The target was a cytosine-specific DNA methyltransferase and putative transcriptional regulator from Planctomycetota, possibly represented by a single domain. Its site was largely helical, with small side chains beside a cluster of basic ones.

Target sequence: MTKLTEYVKTAEAAEILGVAQNTLRKWAARGDIPMHRNPANGYRLFRRSDLDAFLERTARPVNEKATIRRKAT

The binder was an antibody Fv, with its heavy chain (HC) and light chain (LC) each numbered sequentially. Residues without a chain label belong to the target.

Starting design: VH: QVQLVQSGAEVKKPGASVKVSCKASGYNVTDYDMNWVRQAPGQGLEWMGEISFNNGITYYDEKFQGRVTMTRDTSISTAYMELSRLRSDDTAVYYCARSRDDDDLTFAYWGQGTTVTVSS VL: DIQMTQSPSFLSASVGDRVTITCRASQSIGDELAWYQQKPEKAPKRLIYKASNLDSGVPSRFSGSGSGTEFTLTISSLQPEDFATYYCQQSWSDFDTFGQGTKLEIK

Predicted starting complex, target first:
Amino acid sequence: MTKLTEYVKTAEAAEILGVAQNTLRKWAARGDIPMHRNPANGYRLFRRSDLDAFLERTARPVNEKATIRRKAT
Amino acid sequence: QVQLVQSGAEVKKPGASVKVSCKASGYNVTDYDMNWVRQAPGQGLEWMGEISFNNGITYYDEKFQGRVTMTRDTSISTAYMELSRLRSDDTAVYYCARSRDDDDLTFAYWGQGTTVTVSS
Amino acid sequence: DIQMTQSPSFLSASVGDRVTITCRASQSIGDELAWYQQKPEKAPKRLIYKASNLDSGVPSRFSGSGSGTEFTLTISSLQPEDFATYYCQQSWSDFDTFGQGTKLEIK
């Protein structure tokens, strides 16, 4: 059973990922990272395990230019 | 009511720096990014970059890399944009702007604009 | 960078006319496009977000359509207060870009 305590809102998710909040919002809108909504208030939610998985993929070396954009700061 | 109030007009010489402020009210600033957009006289809108209040992370358009620094002071709900090594083609109105919410990535709220004039 | 091209750059029209302005993206941006109206010496005012959603307080004569690479802003019956410059903006990429603008003047 998944609990709401396993989710974080956009600002905290962005802190975990080390990106700007609008960057995370854009990634979610494009489908690059899974996002969910709190059915009671509509707030955007990110599952902690999905954030961890995203970071795991970023840690793996790849042979593509697409990952270069993640180093904007 | 969300309000973005910017600092006053500036006149600068080429080679100087300018720092424009944008004071936000009516919302929790740590939940949003602040964007900066400029407009030269008679020209279109040009996105310069953004800063996220929560963690201070910035993204700058390539045109401004190396000359622009965006910062924020969460305690006074204020964002700053500093542009260095000014040239005459940096003469413009500089705006701060914010999206409406998590689902809306374009700018519902705009500051009144700050005119920066760079003249010899 | 995603290039946004508006057409026409300049448009002359009369009160009551139906006006269409187009915006083309250099690559697909889904529906992540906004339209702005700007009057002289004023900040831009957003009219449309996510291609087709009318902003609060914007008159219903404004409408937006399109997805992918081609988008339109339509004013169904032009009013005197609609003479302004109009901009599109994409928010799909990590770096926003605006179209060059369309100046709408009275005929």

All structures and changes in binding came from computation, not measurement.

The first mutant, HC D31N/L105H, altered an aspartate that made a backbone hydrogen bond to Arg25 and a leucine lying against Arg25 and Lys26. This form was predicted to grip the target far less tightly than the starting design. No reliable pose emerged, although less negative charge and a poorer nonpolar surface could both disfavor these long basic side chains.

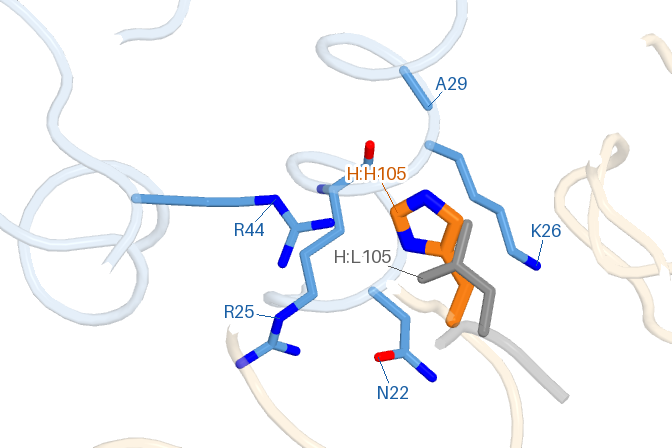
HC L105H is shown with the old side chain gray, the new one orange, and target residues including Arg25 and Lys26 blue. These views use one predicted model apiece and draw its polar contacts as dashes; the text counts only contacts that most of the models share.

HC N55S/I57N replaced an asparagine bonded to the Val19 backbone and an isoleucine covering Gly18, Val19 and Ala20. In this variant, the modelled interaction was weakened. Its geometry was uncertain, but a shorter hydrogen-bonding group and a polar cover may have fitted this loop poorly.

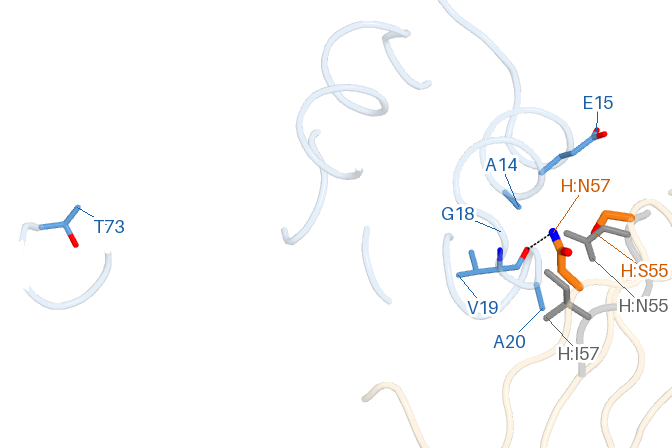
HC N55S/I57N is shown with Gly18, Val19 and Ala20.

HC D103I/L105F changed the aspartate that bridged Arg37 and Arg44, along with the leucine on Arg25 and Lys26. Versus the starting design, this was expected to be much the weaker binder. It could not be placed with confidence; lost salt bridges and aromatic crowding were both plausible causes.

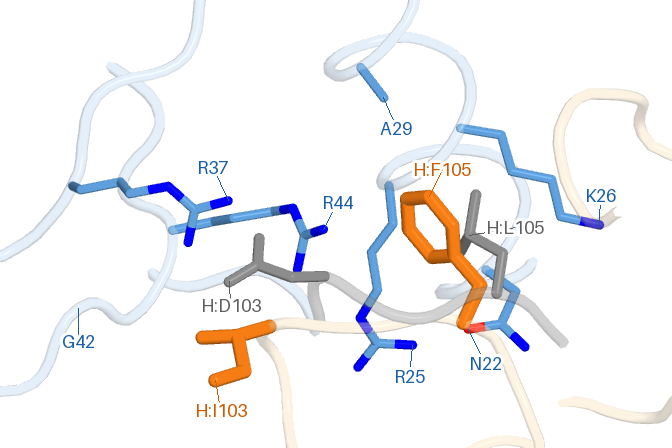
HC D103I/L105F is shown with Arg25, Lys26, Arg37 and Arg44.

HC S52K/D102T replaced a serine that touched Ala20 and bonded to Gln21, and an aspartate that engaged Thr10, Arg25 and Arg44. With these mutations, the computed interaction was severely undermined. No dependable structure resulted, but added positive charge would be unwelcome at a basic site.

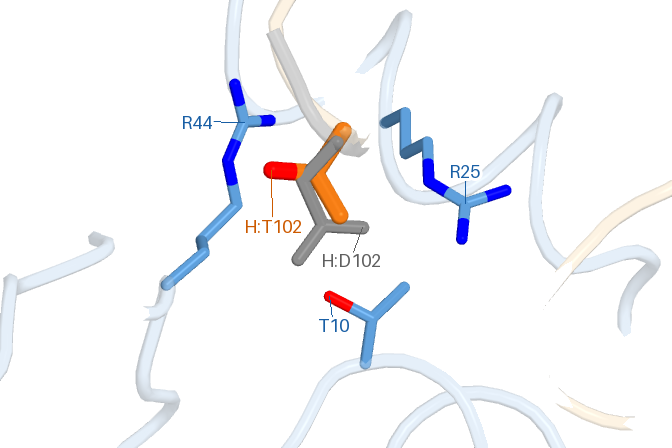
HC D102T is laid onto the earlier pose beside Thr10, Arg25 and Arg44.

HC Y32Q/D33Q/T58Q was combined with LC W92Q. HC Asp33 had bonded to the backbone of Gln21 and Asn22, and LC Trp92 had lain against Arg30, while the other two made little or no contact. This form was predicted to hold the target far less tightly. Its pose was unresolved, and the two contacting positions were the likeliest sources of the loss.

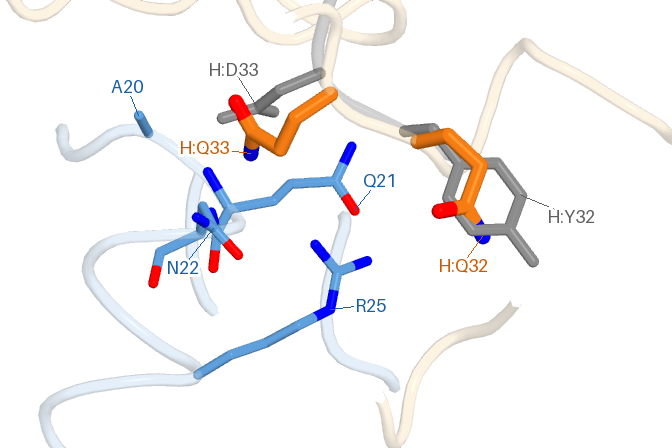
HC Y32Q/D33Q is shown with Gln21, Asn22 and Arg25.

HC S99T and LC E32W altered residues that only grazed Asn22 and Ala29, respectively. In this variant, the predicted interaction was strengthened, and both mutations were kept. HC Thr99 remained marginal, whereas LC Trp32 settled against Ala29. Covering an alanine methyl with an indole ring probably helped, though neither mutation was tried alone.

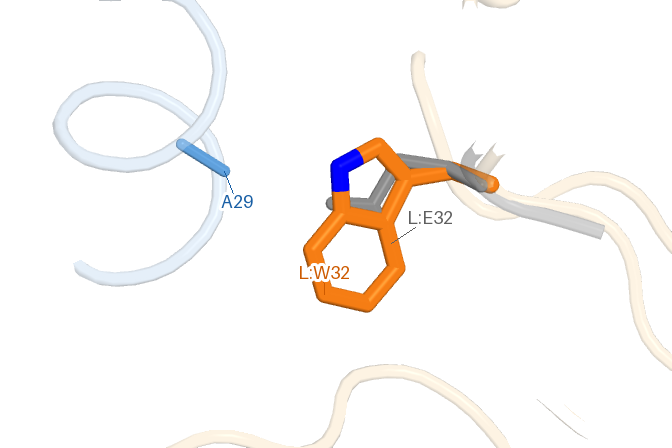
LC E32W is shown with Ala29.

Next, HC T30V/S52D accompanied LC D94L/F95Y. Both HC residues had bonded to Gln21, LC Asp94 had engaged Trp27 and Arg30, and LC Phe95 had brushed Lys26. Versus the best design so far, this was computed to be the stronger binder, and all four mutations were carried forward. HC Asp52 kept the serine's hydrogen bonds and added packing against Gln21, while LC Leu94 rested on Thr23. Closer packing may have outweighed the polar contacts lost from LC Asp94 and HC Asn54.

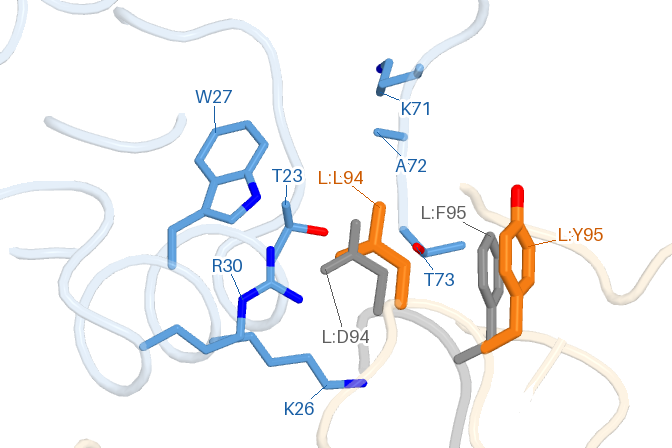
LC D94L/F95Y is shown with Thr23, Lys26, Trp27, Arg30 and Thr73.

HC D31N/N54M changed the aspartate bonded through its backbone to Arg25 and an asparagine now only skimming Ala11, Glu15 and Gln21. Owing to this pair, the modelled interaction was greatly undermined. The backbone bond survived and HC Met54 met Ala11, but HC Asp102 lost hydrogen bonds to Thr10 and Arg25. Both mutants containing HC D31N had fared badly, suggesting that its charge mattered.

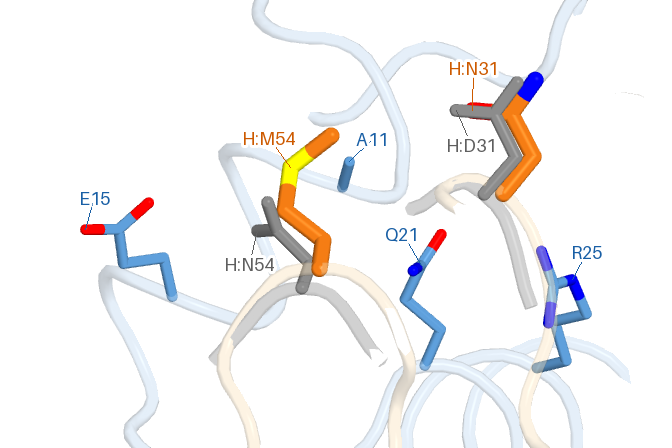
HC D31N/N54M is shown with Ala11, Glu15, Gln21 and Arg25.

HC E50G and LC Y95L removed a glutamate bonded to Asn22 and a tyrosine that scarcely reached Thr73. This form was predicted to grip more tightly and became the best design so far. The glycine made no lasting contact, but HC Asn54 gained a hydrogen bond to Glu15, and LC Ser91 and LC Leu94 engaged Lys26. Removing bulk perhaps let neighboring residues settle.

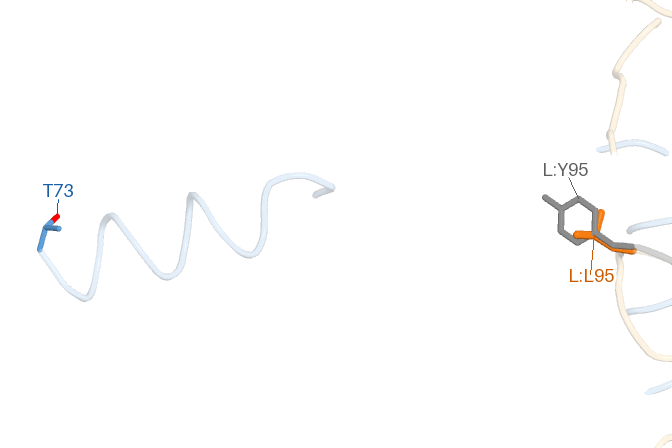
LC Y95L is shown with Thr73.

HC D33S/I57L altered the aspartate on Asn22 and the isoleucine spanning Gly18 to Ala20. In this variant, the computed interaction was weakened. The pose shifted, HC Ser33 made only glancing contacts, and HC Leu57 missed Ala20, suggesting that side-chain reach or branching mattered here.

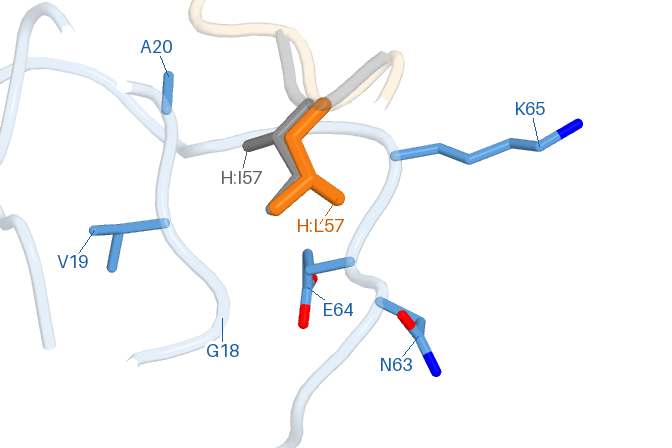
HC I57L is shown with Gly18, Val19 and Ala20, the old binder laid onto the new pose.

HC D33N/D52S neutralized the aspartates that held Asn22 and Gln21. Against the best design so far, this was expected to be a far weaker binder. HC Asn33 lost the bond to the Asn22 backbone, and HC Ser52 no longer packed against Gln21. Carboxylates may have been better partners for backbone amides at the start of this helix.

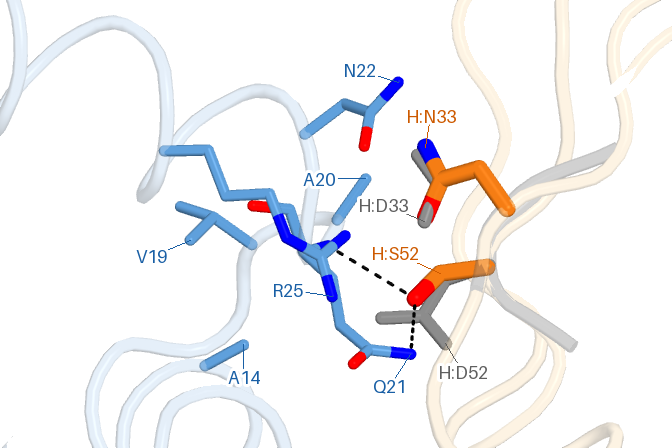
HC D33N/D52S is shown with Ala20, Gln21 and Asn22.

HC D52S/D102P/L105D came with LC L94I. The old HC residues had contacted Gln21, Thr10 and the basic cluster, and the LC leucine Thr23 and Lys26. Through these mutations, the predicted interaction was badly undermined. In a shifted pose, HC Pro102 touched Tyr43 instead of the aspartate's partners, and HC Asp105 bridged Arg25 and Arg44. The new salt bridges apparently could not replace the original arrangement.

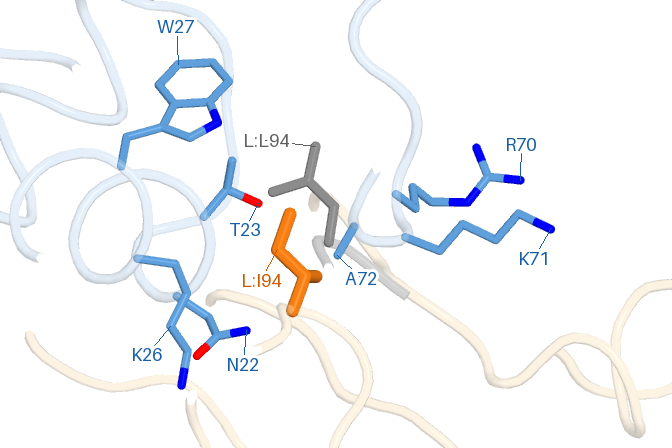
LC L94I is shown with Asn22, Thr23 and Lys26.

HC N55Y and LC S93G replaced residues hydrogen-bonded to Val19 and Lys26, respectively. This form was modelled as gripping less tightly. The glycine kept its backbone bond, but HC Tyr55 left the Val19 backbone to lie against Glu15, which lost its bond to HC Asn54. Trading hydrogen bonds for packing was probably unfavorable here.

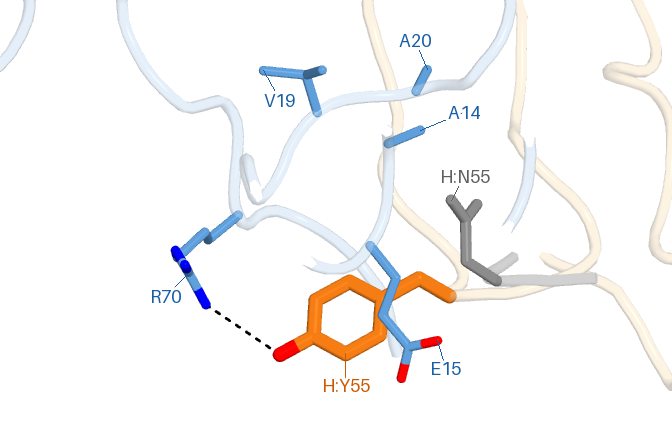
HC N55Y is shown with Glu15 and Val19.

HC D33R and LC W32M changed the aspartate on Asn22 and the tryptophan on Ala29. In this variant, the predicted interaction was greatly weakened. Methionine still covered Ala29, but the pose moved, the Asn22 backbone bond disappeared, and HC Asp52 lost a bond to Gln21. A bulky cation near Arg25 was the likelier cause.

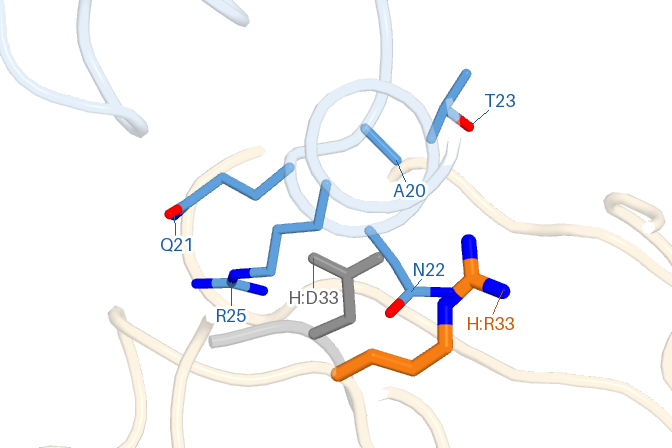
HC D33R is shown with Gln21, Asn22 and Arg25.

LC L94I/L95N altered one leucine resting on Thr23 and Lys26 and another just reaching Lys26. Versus the best design so far, this was expected to be about an equally good binder, and it was not adopted. LC Ile94 retained Thr23 and made a backbone bond to Lys26, while LC Asn95 had no stable partner, consistent with a tolerant edge of the interface.

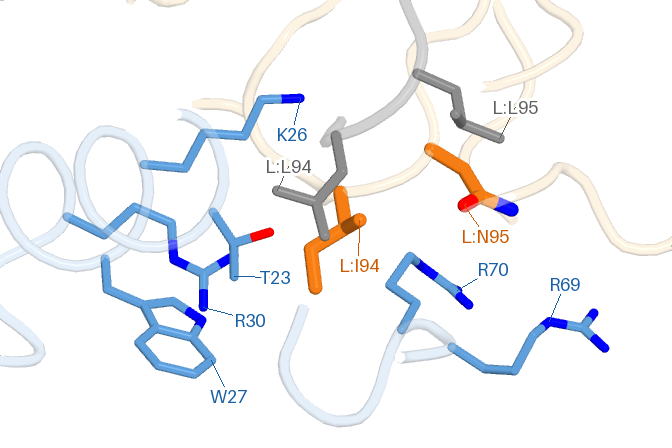
LC L94I/L95N is shown with Thr23 and Lys26.

HC D52L/D102E replaced the aspartate bonded to Gln21 and the one linking Thr10, Arg25 and Arg44. With this pair, the computed interaction was sharply undermined. No trustworthy pose was found. Leucine could not supply side-chain hydrogen bonds, and glutamate may have been too long despite keeping the charge.

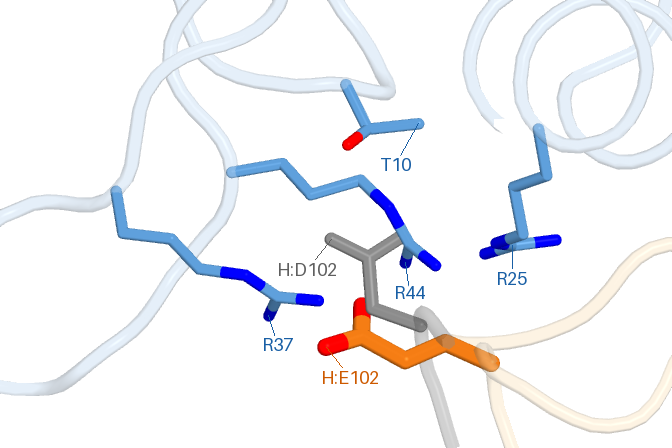
HC D102E is shown with Thr10, Arg25, Arg37 and Arg44.

HC D52N/N54K changed the hydrogen-bonding partners of Gln21 and Glu15. This form was predicted to grip far less tightly. HC Lys54 formed a salt bridge with Glu15, but the pose shifted and HC Asn52 bonded to the Val19 backbone instead of Gln21. Losing that anchor probably cost more than the ion pair returned.

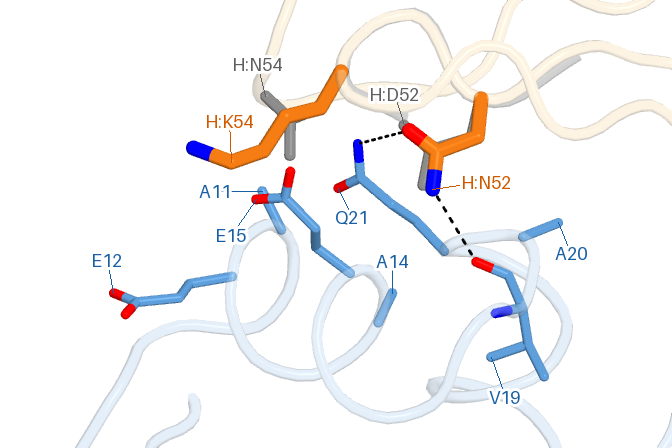
HC D52N/N54K is shown with Glu15, Val19 and Gln21, the old binder laid onto the new pose.

The best design overall carried HC T30V/E50G/S52D/S99T and LC E32W/D94L/F95L. It was predicted to bind far better than the starting design, with moderate confidence in the modelled interface.

Final design: VH: QVQLVQSGAEVKKPGASVKVSCKASGYNVVDYDMNWVRQAPGQGLEWMGGIDFNNGITYYDEKFQGRVTMTRDTSISTAYMELSRLRSDDTAVYYCARTRDDDDLTFAYWGQGTTVTVSS VL: DIQMTQSPSFLSASVGDRVTITCRASQSIGDWLAWYQQKPEKAPKRLIYKASNLDSGVPSRFSGSGSGTEFTLTISSLQPEDFATYYCQQSWSLLDTFGQGTKLEIK

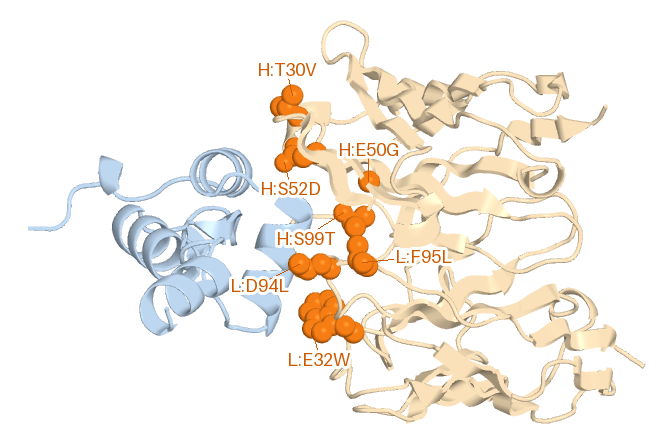
The final complex is shown with the target pale blue, the binder pale orange, and side chains that differ from the start as orange spheres.

Because mutations always came in groups, the preferences at single positions remained inferences. The predictions favored short acidic side chains in two places: HC Asp33 and HC Asp52 at the helix beginning with Gln21 and Asn22, and HC Asp102 and HC Asp103 among Arg25, Arg37 and Arg44, with HC Asp31 nearby. The Gly18 to Ala20 loop was best served by a hydrogen bond from HC Asn55 and branched nonpolar cover from HC Ile57.

Around these anchors, the predictions favored hydrophobic packing: HC Leu105 on Arg25 and Lys26, LC Trp32 on Ala29, LC Trp92 on Arg30, and leucine or isoleucine at LC position 94 on Thr23. Glycine suited HC position 50, and LC position 95 was permissive. They disfavored neutralizing, enlarging or reversing the charge of the HC aspartates, and giving up established HC contacts for new ones, even new salt bridges.